The target was the DNA-binding transcriptional regulator BolA: MNANAAPSDDAVAQALARVRVALAELSPTVLELEDESHRHEGHGGHRAGQLTHLRVRIVSEAFRGQGRLARHRAVNGLLADEIARGLHALAIEAKAPGE

The starting binder was a 126-residue nanobody: EVQLLESGGGEVQPGGSLRLSCAASGFTLSSYSMSWYRQAPGKQREWVSTIFRDGMTIYAESVKGRFTISRDNAKNTLYLQMSSLRAEDTAVYYCAALDLIIDEDEVPTEYFYDYWGQGTLVTVKP

Here is the predicted structure of the unmutated complex.
């Protein structure tokens, strides 16, 4: 385990922390985030410390009664700042409790 | 105002080729995932191909190896190069733009698309 924190490692951790704060607006009972940016190294705008590809599993009562498109729009809308910073691939599993 | 305008449709013999264009105005085409869909008479609209924001492309199994999606960012135009055309390719072809970011390994559901063109007819003679 390398204790050396490269600036890129700190920046991705900071981006994930911002994502958690943003998605907290939905009061999720489950919120799992996975940085998948490494799957596209050398392609698609790889940059040190940049969150570009993210997987989200989120469970929130706020999704109850919403169709799949509305759930995707809700998550996309809350992540607008990260999209402006370079996030361009988002895999979403969004459910209401008990679905 | 966002607009998508398809062109390049027409009649062609089996085995022939056509190139469809989709001119975008009101937005930068490369900032969107762009797709071609088609609708044959009496059938539901079906997905044909997608080019993602990062340039990755995916194709419906029925068109792989025969169709190529591409874009020209300088002209803000999406293309579909069709070759080895068959009667079952007869359809109105639509381009569509998706403002949402989604995973590159997924085919976006038709209802996700924000903007659609009016379509261009491709007829492959029997």
């Amino acid at each position: 385990m390398n204790a050396n924190a490269a600036p890129s490692d700190d920046a991705v951790a900071q981006a994930l922390a911002r994502v958690r704060v943003a998605l907290a607006e939905l009061s999720p009972t489950v919120l799992e985030l996975e940085d998948e940016s490494h799957r596209h190294e050398g392609h698609g705008g790889h940059r040190a410390g940049q969150l570009t590809h993210l997987r989200v599993r989120i469970v929130s009562e706020a999704f109850r009664g919403q169709g799949r498109l509305a759930r995707h729009r809700a998550v996309n809308g809350l992540l607008a700042d990260e999209i402006a910073r370079g996030l361009h691939a988002l895999a979403i599993e969004a459910k209401a409790p008990g679905e | 105002e966002v607009q998508l305008l398809e062109s390049g449709g027409g009649e062609v013999q089996p085995g022939g080729s056509l190139r469809l264009s989709c001119a975008a105005s009101g937005f930068t085409l490369s900032s969107y995932s762009m797709s071609w869909y088609r609708q044959a008479p009496g059938k539901q609209r079906e997905w044909v191909s997608t080019i993602f924001r990062d340039g990755m492309t995916i194709y419906a199994e029925s068109v792989k190896g025969r169709f190529t999606i591409s874009r020209d960012n300088a002209k803000n135009t999406l293309y579909l190069q069709m070759s080895s055309l068959r009667a079952e390719d007869t359809a109105v072809y639509y381009c569509a733009a998706l403002d949402l970011i989604i995973d590159e390994d997924e085919v976006p559901t038709e209802y996700f698309y924000d903007y659609w063109g009016q379509g261009t007819l491709v007829t492959v003679k029997p």

The site on BolA combined helix residues (R68, L69, H72, R73, N76, I83), strand residues (H53, R55, A89, L90, A91) and loop residues (E36, H40, L87, H88). Numbering runs sequentially along each chain, with no antibody scheme applied. All structures and outcomes here were computed, and none was checked by experiment. Each candidate carried a substitution in the template, meaning the best nanobody so far.

The first candidate carried I102A in CDR3. The starting design had no reliable pose, so the partners of I102 were unknown. On a quick pass, the substitution seemed to hurt predicted binding, and it was dropped. The candidate could not be placed confidently either, leaving no contacts to explain the loss.

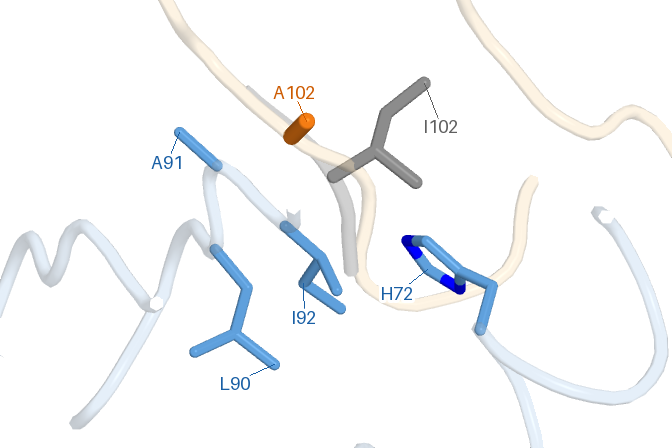
I102A with target H72, L90, A91 and I92, showing the old side chain in gray, the new one in orange and target residues in blue. The close-ups each come from a single predicted structure, whose polar contacts are dashed; the discussion ignores those that don't recur across predictions.

Y111E changed another CDR3 residue whose contacts were uncertain. Following it, the nanobody was predicted to bind far more tightly, and this candidate became the template. The complex now had a well-defined pose, in which E111 only grazed target L69. So slight a contact explains little, though an acid may suit the neighborhood of target R68 and R73.

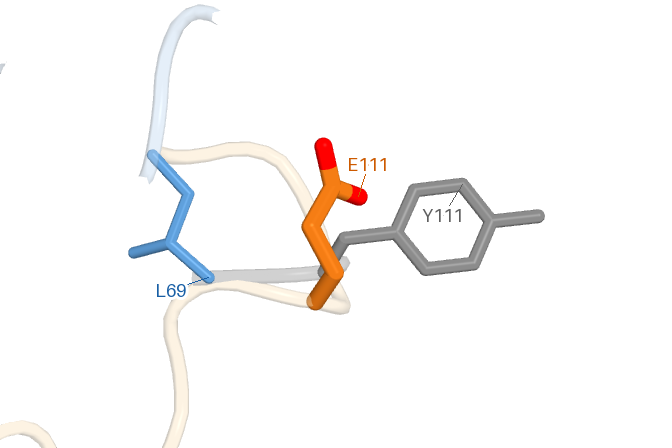
Y111E with target L69.

L100F enlarged a CDR3 leucine that rested against target R73 and N76. As a result, much predicted affinity was lost, and the leucine stayed. F100 kept both partners and also reached target L69 and H72. Touching more of the helix did not help, perhaps because the rigid ring disturbed how the loop sat.

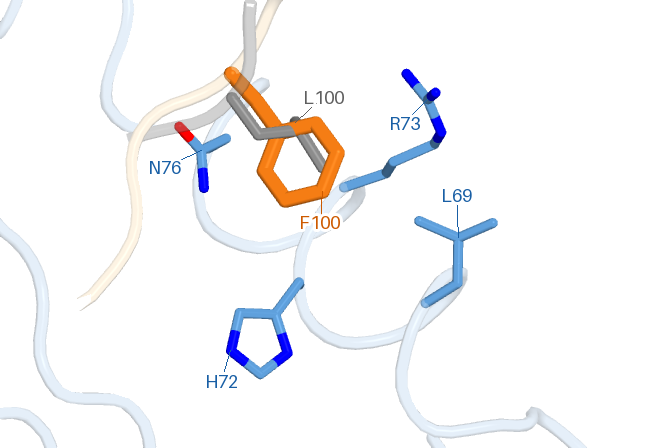
L100F with target L69, H72, R73 and N76.

L100Y replaced the same leucine beside target R73 and N76. Given this substitution, the candidate was expected to fall far short of the template in binding. It no longer had a dependable pose. Together with the phenylalanine result, this suggested that the position had too little room for an aromatic ring.

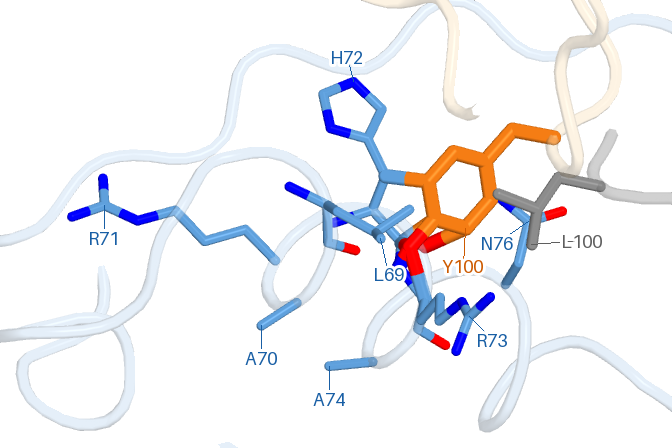
L100Y with target L69 through A74 and N76.

D99K reversed the charge of a CDR3 residue that had no lasting contact with BolA. The prediction was that it might make the nanobody a stronger binder, and it joined Y111E in the template. K99 found no stable partner either, so contacts did not account for the gain. It may have steadied the very acidic CDR3 by easing repulsion within the loop.

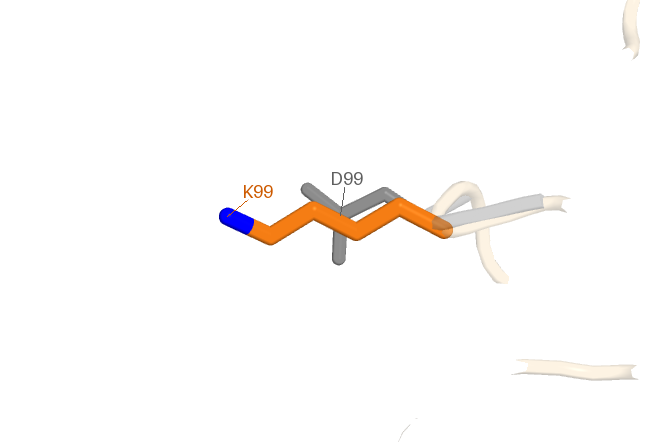
D99K, with no target residue close enough to draw.

F112T shrank a CDR3 residue that lay against target R68, L69 and H72. At first look, it appeared to weaken modelled binding, and F112 was retained. T112 reached only L69, although binder L100 picked up target H72. Threonine was probably too small to cover the helix surface that the ring had spanned.

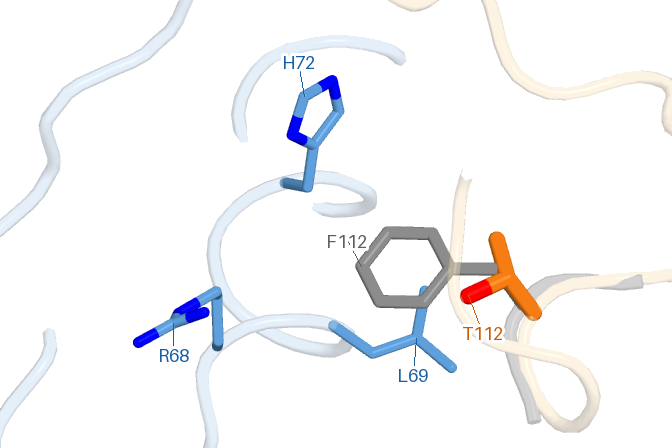
F112T with target R68, L69 and H72.

D103E lengthened a CDR3 residue that touched target A91 and shared a backbone hydrogen bond with target L90. Afterward, the nanobody was predicted to bind about as tightly as the template, which stayed unchanged. E103 kept both contacts and added a salt bridge to target R55. The cost of ordering and desolvating the longer side chain may have offset that attraction.

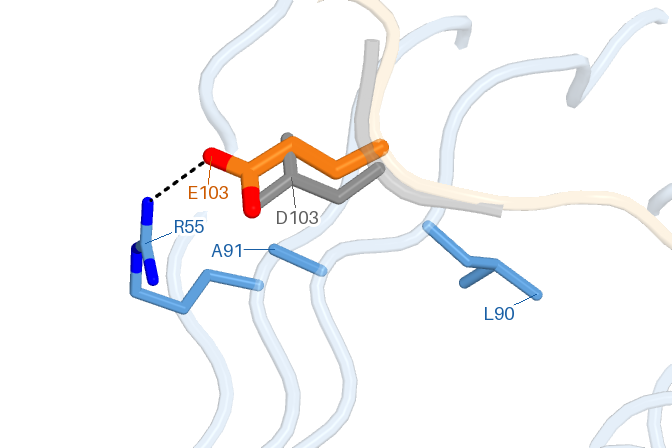
D103E with target R55, L90 and A91.

L100I put an isomer in place of the leucine lying on target R73 and N76. Computed affinity was essentially neither gained nor lost, and the template kept L100. I100 held the same partners, while binder I101 gained contact with target L87. An aliphatic side chain of this size apparently fitted with either branching pattern.

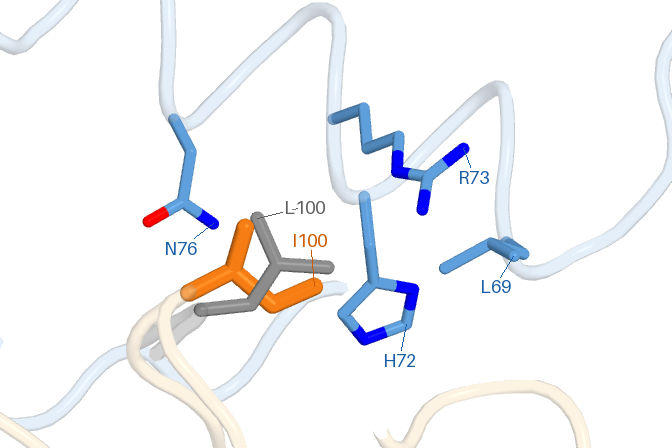
L100I with target L69, H72, R73 and N76.

F112W enlarged the ring that covered target R68, L69 and H72. The candidate was expected to roughly equal the template in binding and was not adopted. W112 kept those partners. Binder L100 now touched target H72, and hydrogen bonds linked binder E106 to H72 and the binder V107 backbone to R68. Binder E104, however, let go of target H53 and A89, so the changes may have cancelled out.

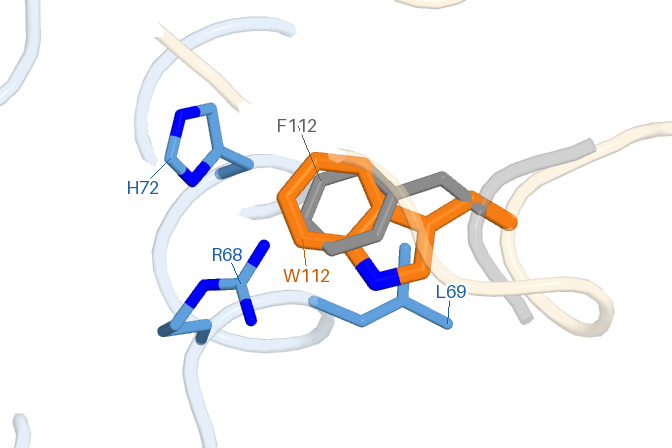
F112W with target R68, L69 and H72.

D103V replaced the aspartate that paired with the backbone of target L90 and touched A91. Modelling suggested that it might leave the nanobody a far weaker binder, and it was discarded. V103 preserved those contacts and also leaned on L90, but binder I102 lost its own backbone hydrogen bond to L90. A nonpolar, β-branched side chain may have distorted the pairing along the strand.

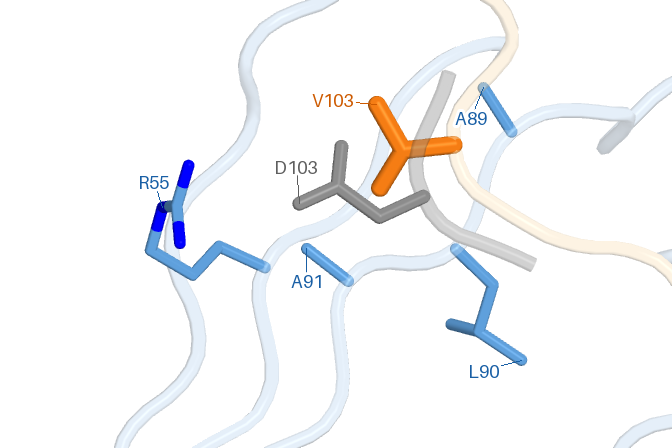
D103V with target R55, A89, L90 and A91.

D105L exchanged a CDR3 aspartate that formed a salt bridge with target R39. On a quick pass, it seemed neutral for predicted binding, and the template stood. L105 had no persistent target contact, and binder E104 lost its hydrogen bond to target H53. The salt bridge apparently contributed little on balance.

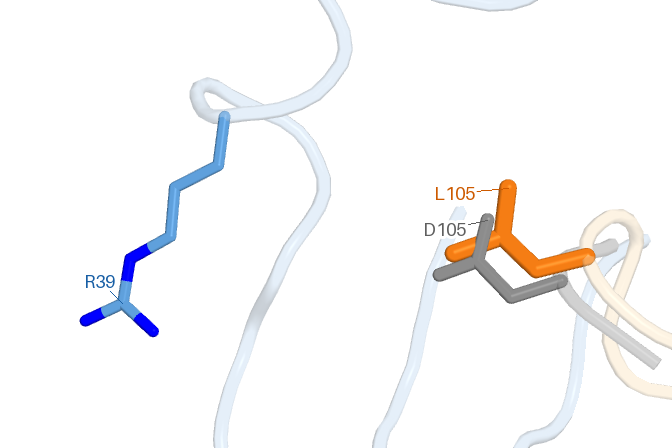
D105L with target R39.

L100R introduced a charge where leucine met target R73 and N76. Following it, the nanobody was predicted to bind far less tightly than the template. R100 still lay against both residues, and binder I101 gained target L87. The new positive charge sat close to R73, however, making repulsion a likely cause.

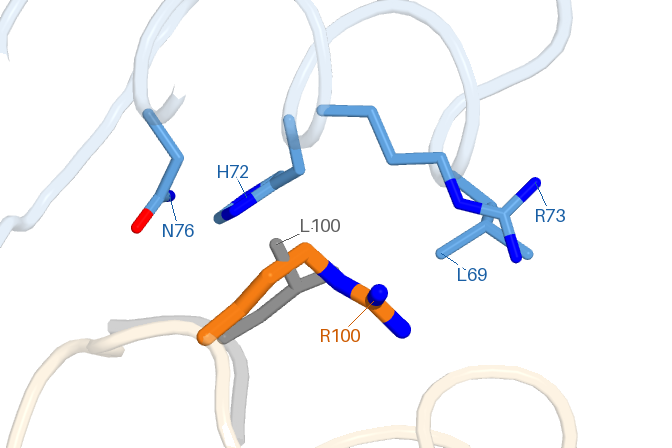
L100R with target L69, H72, R73 and N76.

M56S shortened a CDR2 methionine that touched target H40. The result was no clear gain or loss of computed affinity, and M56 remained. S56 made no consistent contact with BolA, which suggested that the packing against H40 was dispensable.

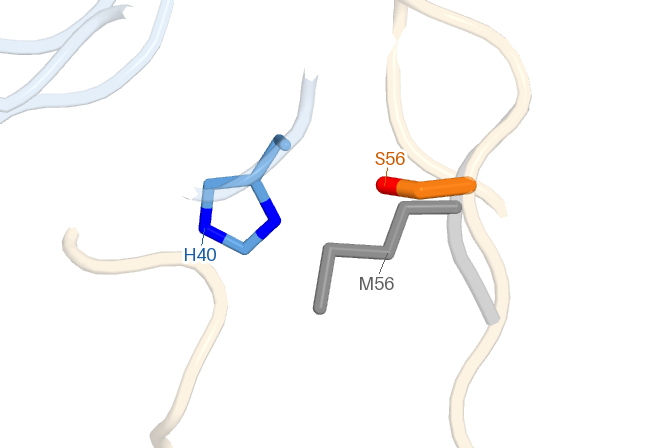
M56S with target H40.

I102A was tried again in the current template, where I102 shared a backbone hydrogen bond with target L90. This candidate was expected to fall far below the template in binding. A102 retained the bond, so the contacts did not explain the drop. The isoleucine side chain may have supported the loop's shape or shielded the backbone pairing from water.

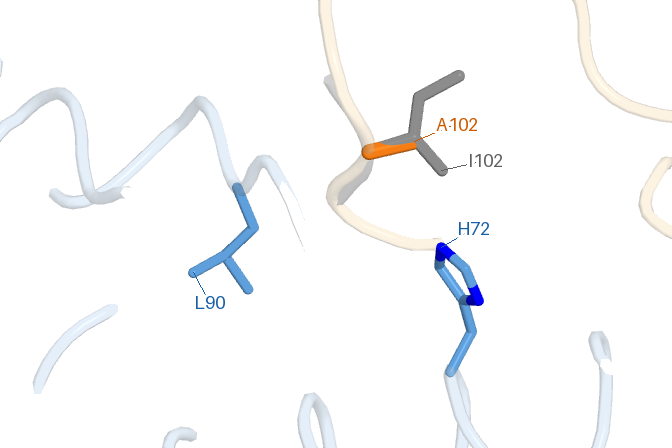
I102A with target H72 and L90.

P108Q replaced a CDR3 proline that just brushed target R68. The prediction was that it might render the nanobody much less potent at binding, and the proline was kept. No trustworthy pose emerged. Because proline restricts the backbone, its likely role was to hold CDR3 in shape.

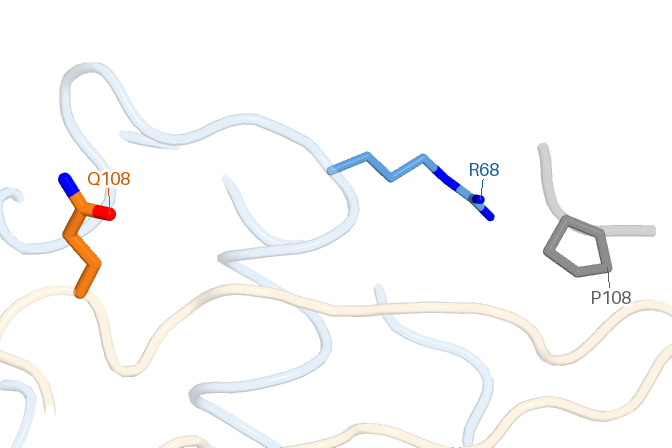
P108Q with target R68, the candidate overlaid on the template's pose.

D105G removed the side chain that paired with target R39. At first look, it seemed to help predicted binding, and it entered the template. G105 had no regular target partner, and binder D103 now sat near the like-charged target E36, so the contacts offered no explanation. Since leucine here had been neutral, the benefit may have come from glycine's backbone freedom more than from losing the charge.

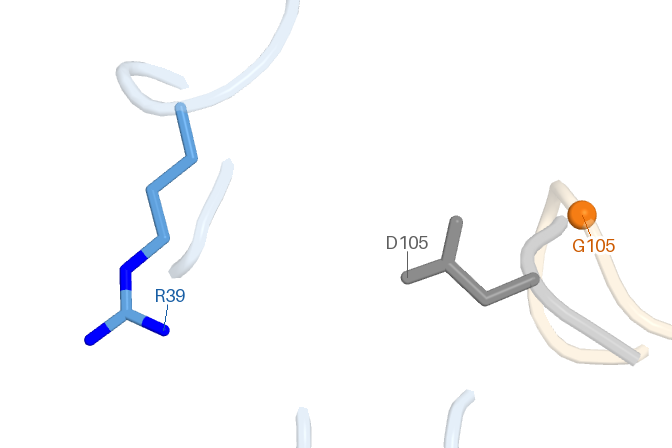
D105G with target R39.

E111K reversed the charge of the glutamate that grazed target L69. After this substitution, the nanobody was predicted to bind less tightly, and E111 stayed. K111 still skimmed L69, while binder L100 gained target H72 and binder E104 lost target A89. Glutamate had now outranked both tyrosine and lysine, consistent with a preference for negative charge near this basic helix.

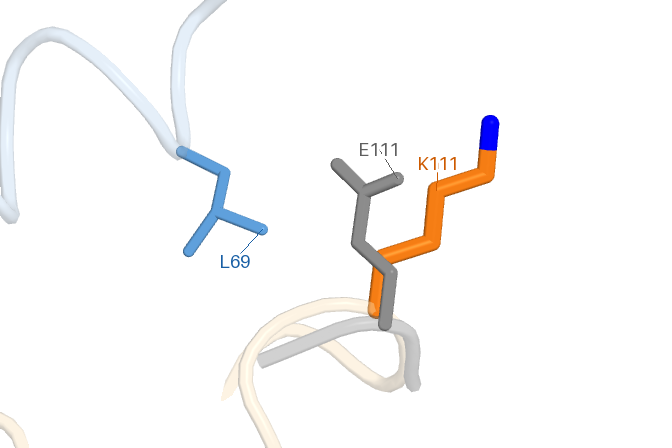
E111K with target L69.

I101T altered a CDR3 residue that nestled against target I83, H88, A89 and L90 and made a backbone hydrogen bond to target N76. Predicted affinity was about unchanged as a result, and I101 was retained. T101 lost I83 but held the rest, while binder E104 lost target A89. Threonine's similar branching probably preserved enough of the fit.

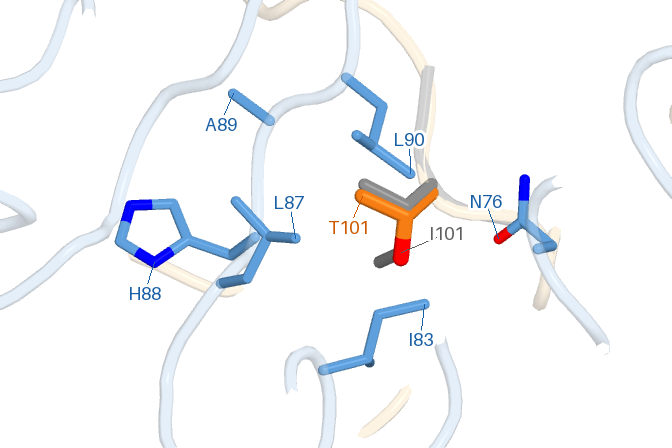
I101T with target N76, I83, L87, H88, A89 and L90.

The best design overall carried D99K/D105G/Y111E, had a confidently modelled interface and was predicted to bind far better than the start: EVQLLESGGGEVQPGGSLRLSCAASGFTLSSYSMSWYRQAPGKQREWVSTIFRDGMTIYAESVKGRFTISRDNAKNTLYLQMSSLRAEDTAVYYCAALKLIIDEGEVPTEEFYDYWGQGTLVTVKP

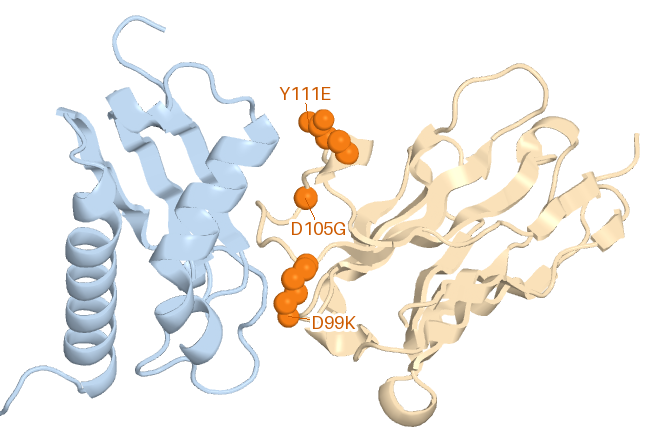
The final complex, with BolA in pale blue, the nanobody in pale orange and D99K/D105G/Y111E as orange spheres.

The predictions favored a binder whose CDR3 paired with the BolA strand and covered the neighboring helix. On the strand side, binder I102 and D103 made backbone hydrogen bonds to target L90, while binder I101 bridged target N76, I83 and H88 through L90. Further hydrogen bonds ran from binder E104 to target H53 and from CDR2 residue D54 to target H88, though neither binder position was varied. Position 101 accepted isoleucine or threonine, 102 preferred isoleucine to alanine, and 103 accepted either acid. Against the helix, the favored side chains were a medium-sized aliphatic at 100, an aromatic at 112 and glutamate at 111.

Positions with little or no target contact also mattered, with lysine favored at 99, glycine at 105 and proline at 108, possibly through loop shape and charge balance. The predictions argued against an aromatic or arginine at 100, alanine at 102, valine at 103, glutamine at 108, tyrosine or lysine at 111 and threonine at 112. Extra packing or an added salt bridge was not in itself enough to raise predicted affinity.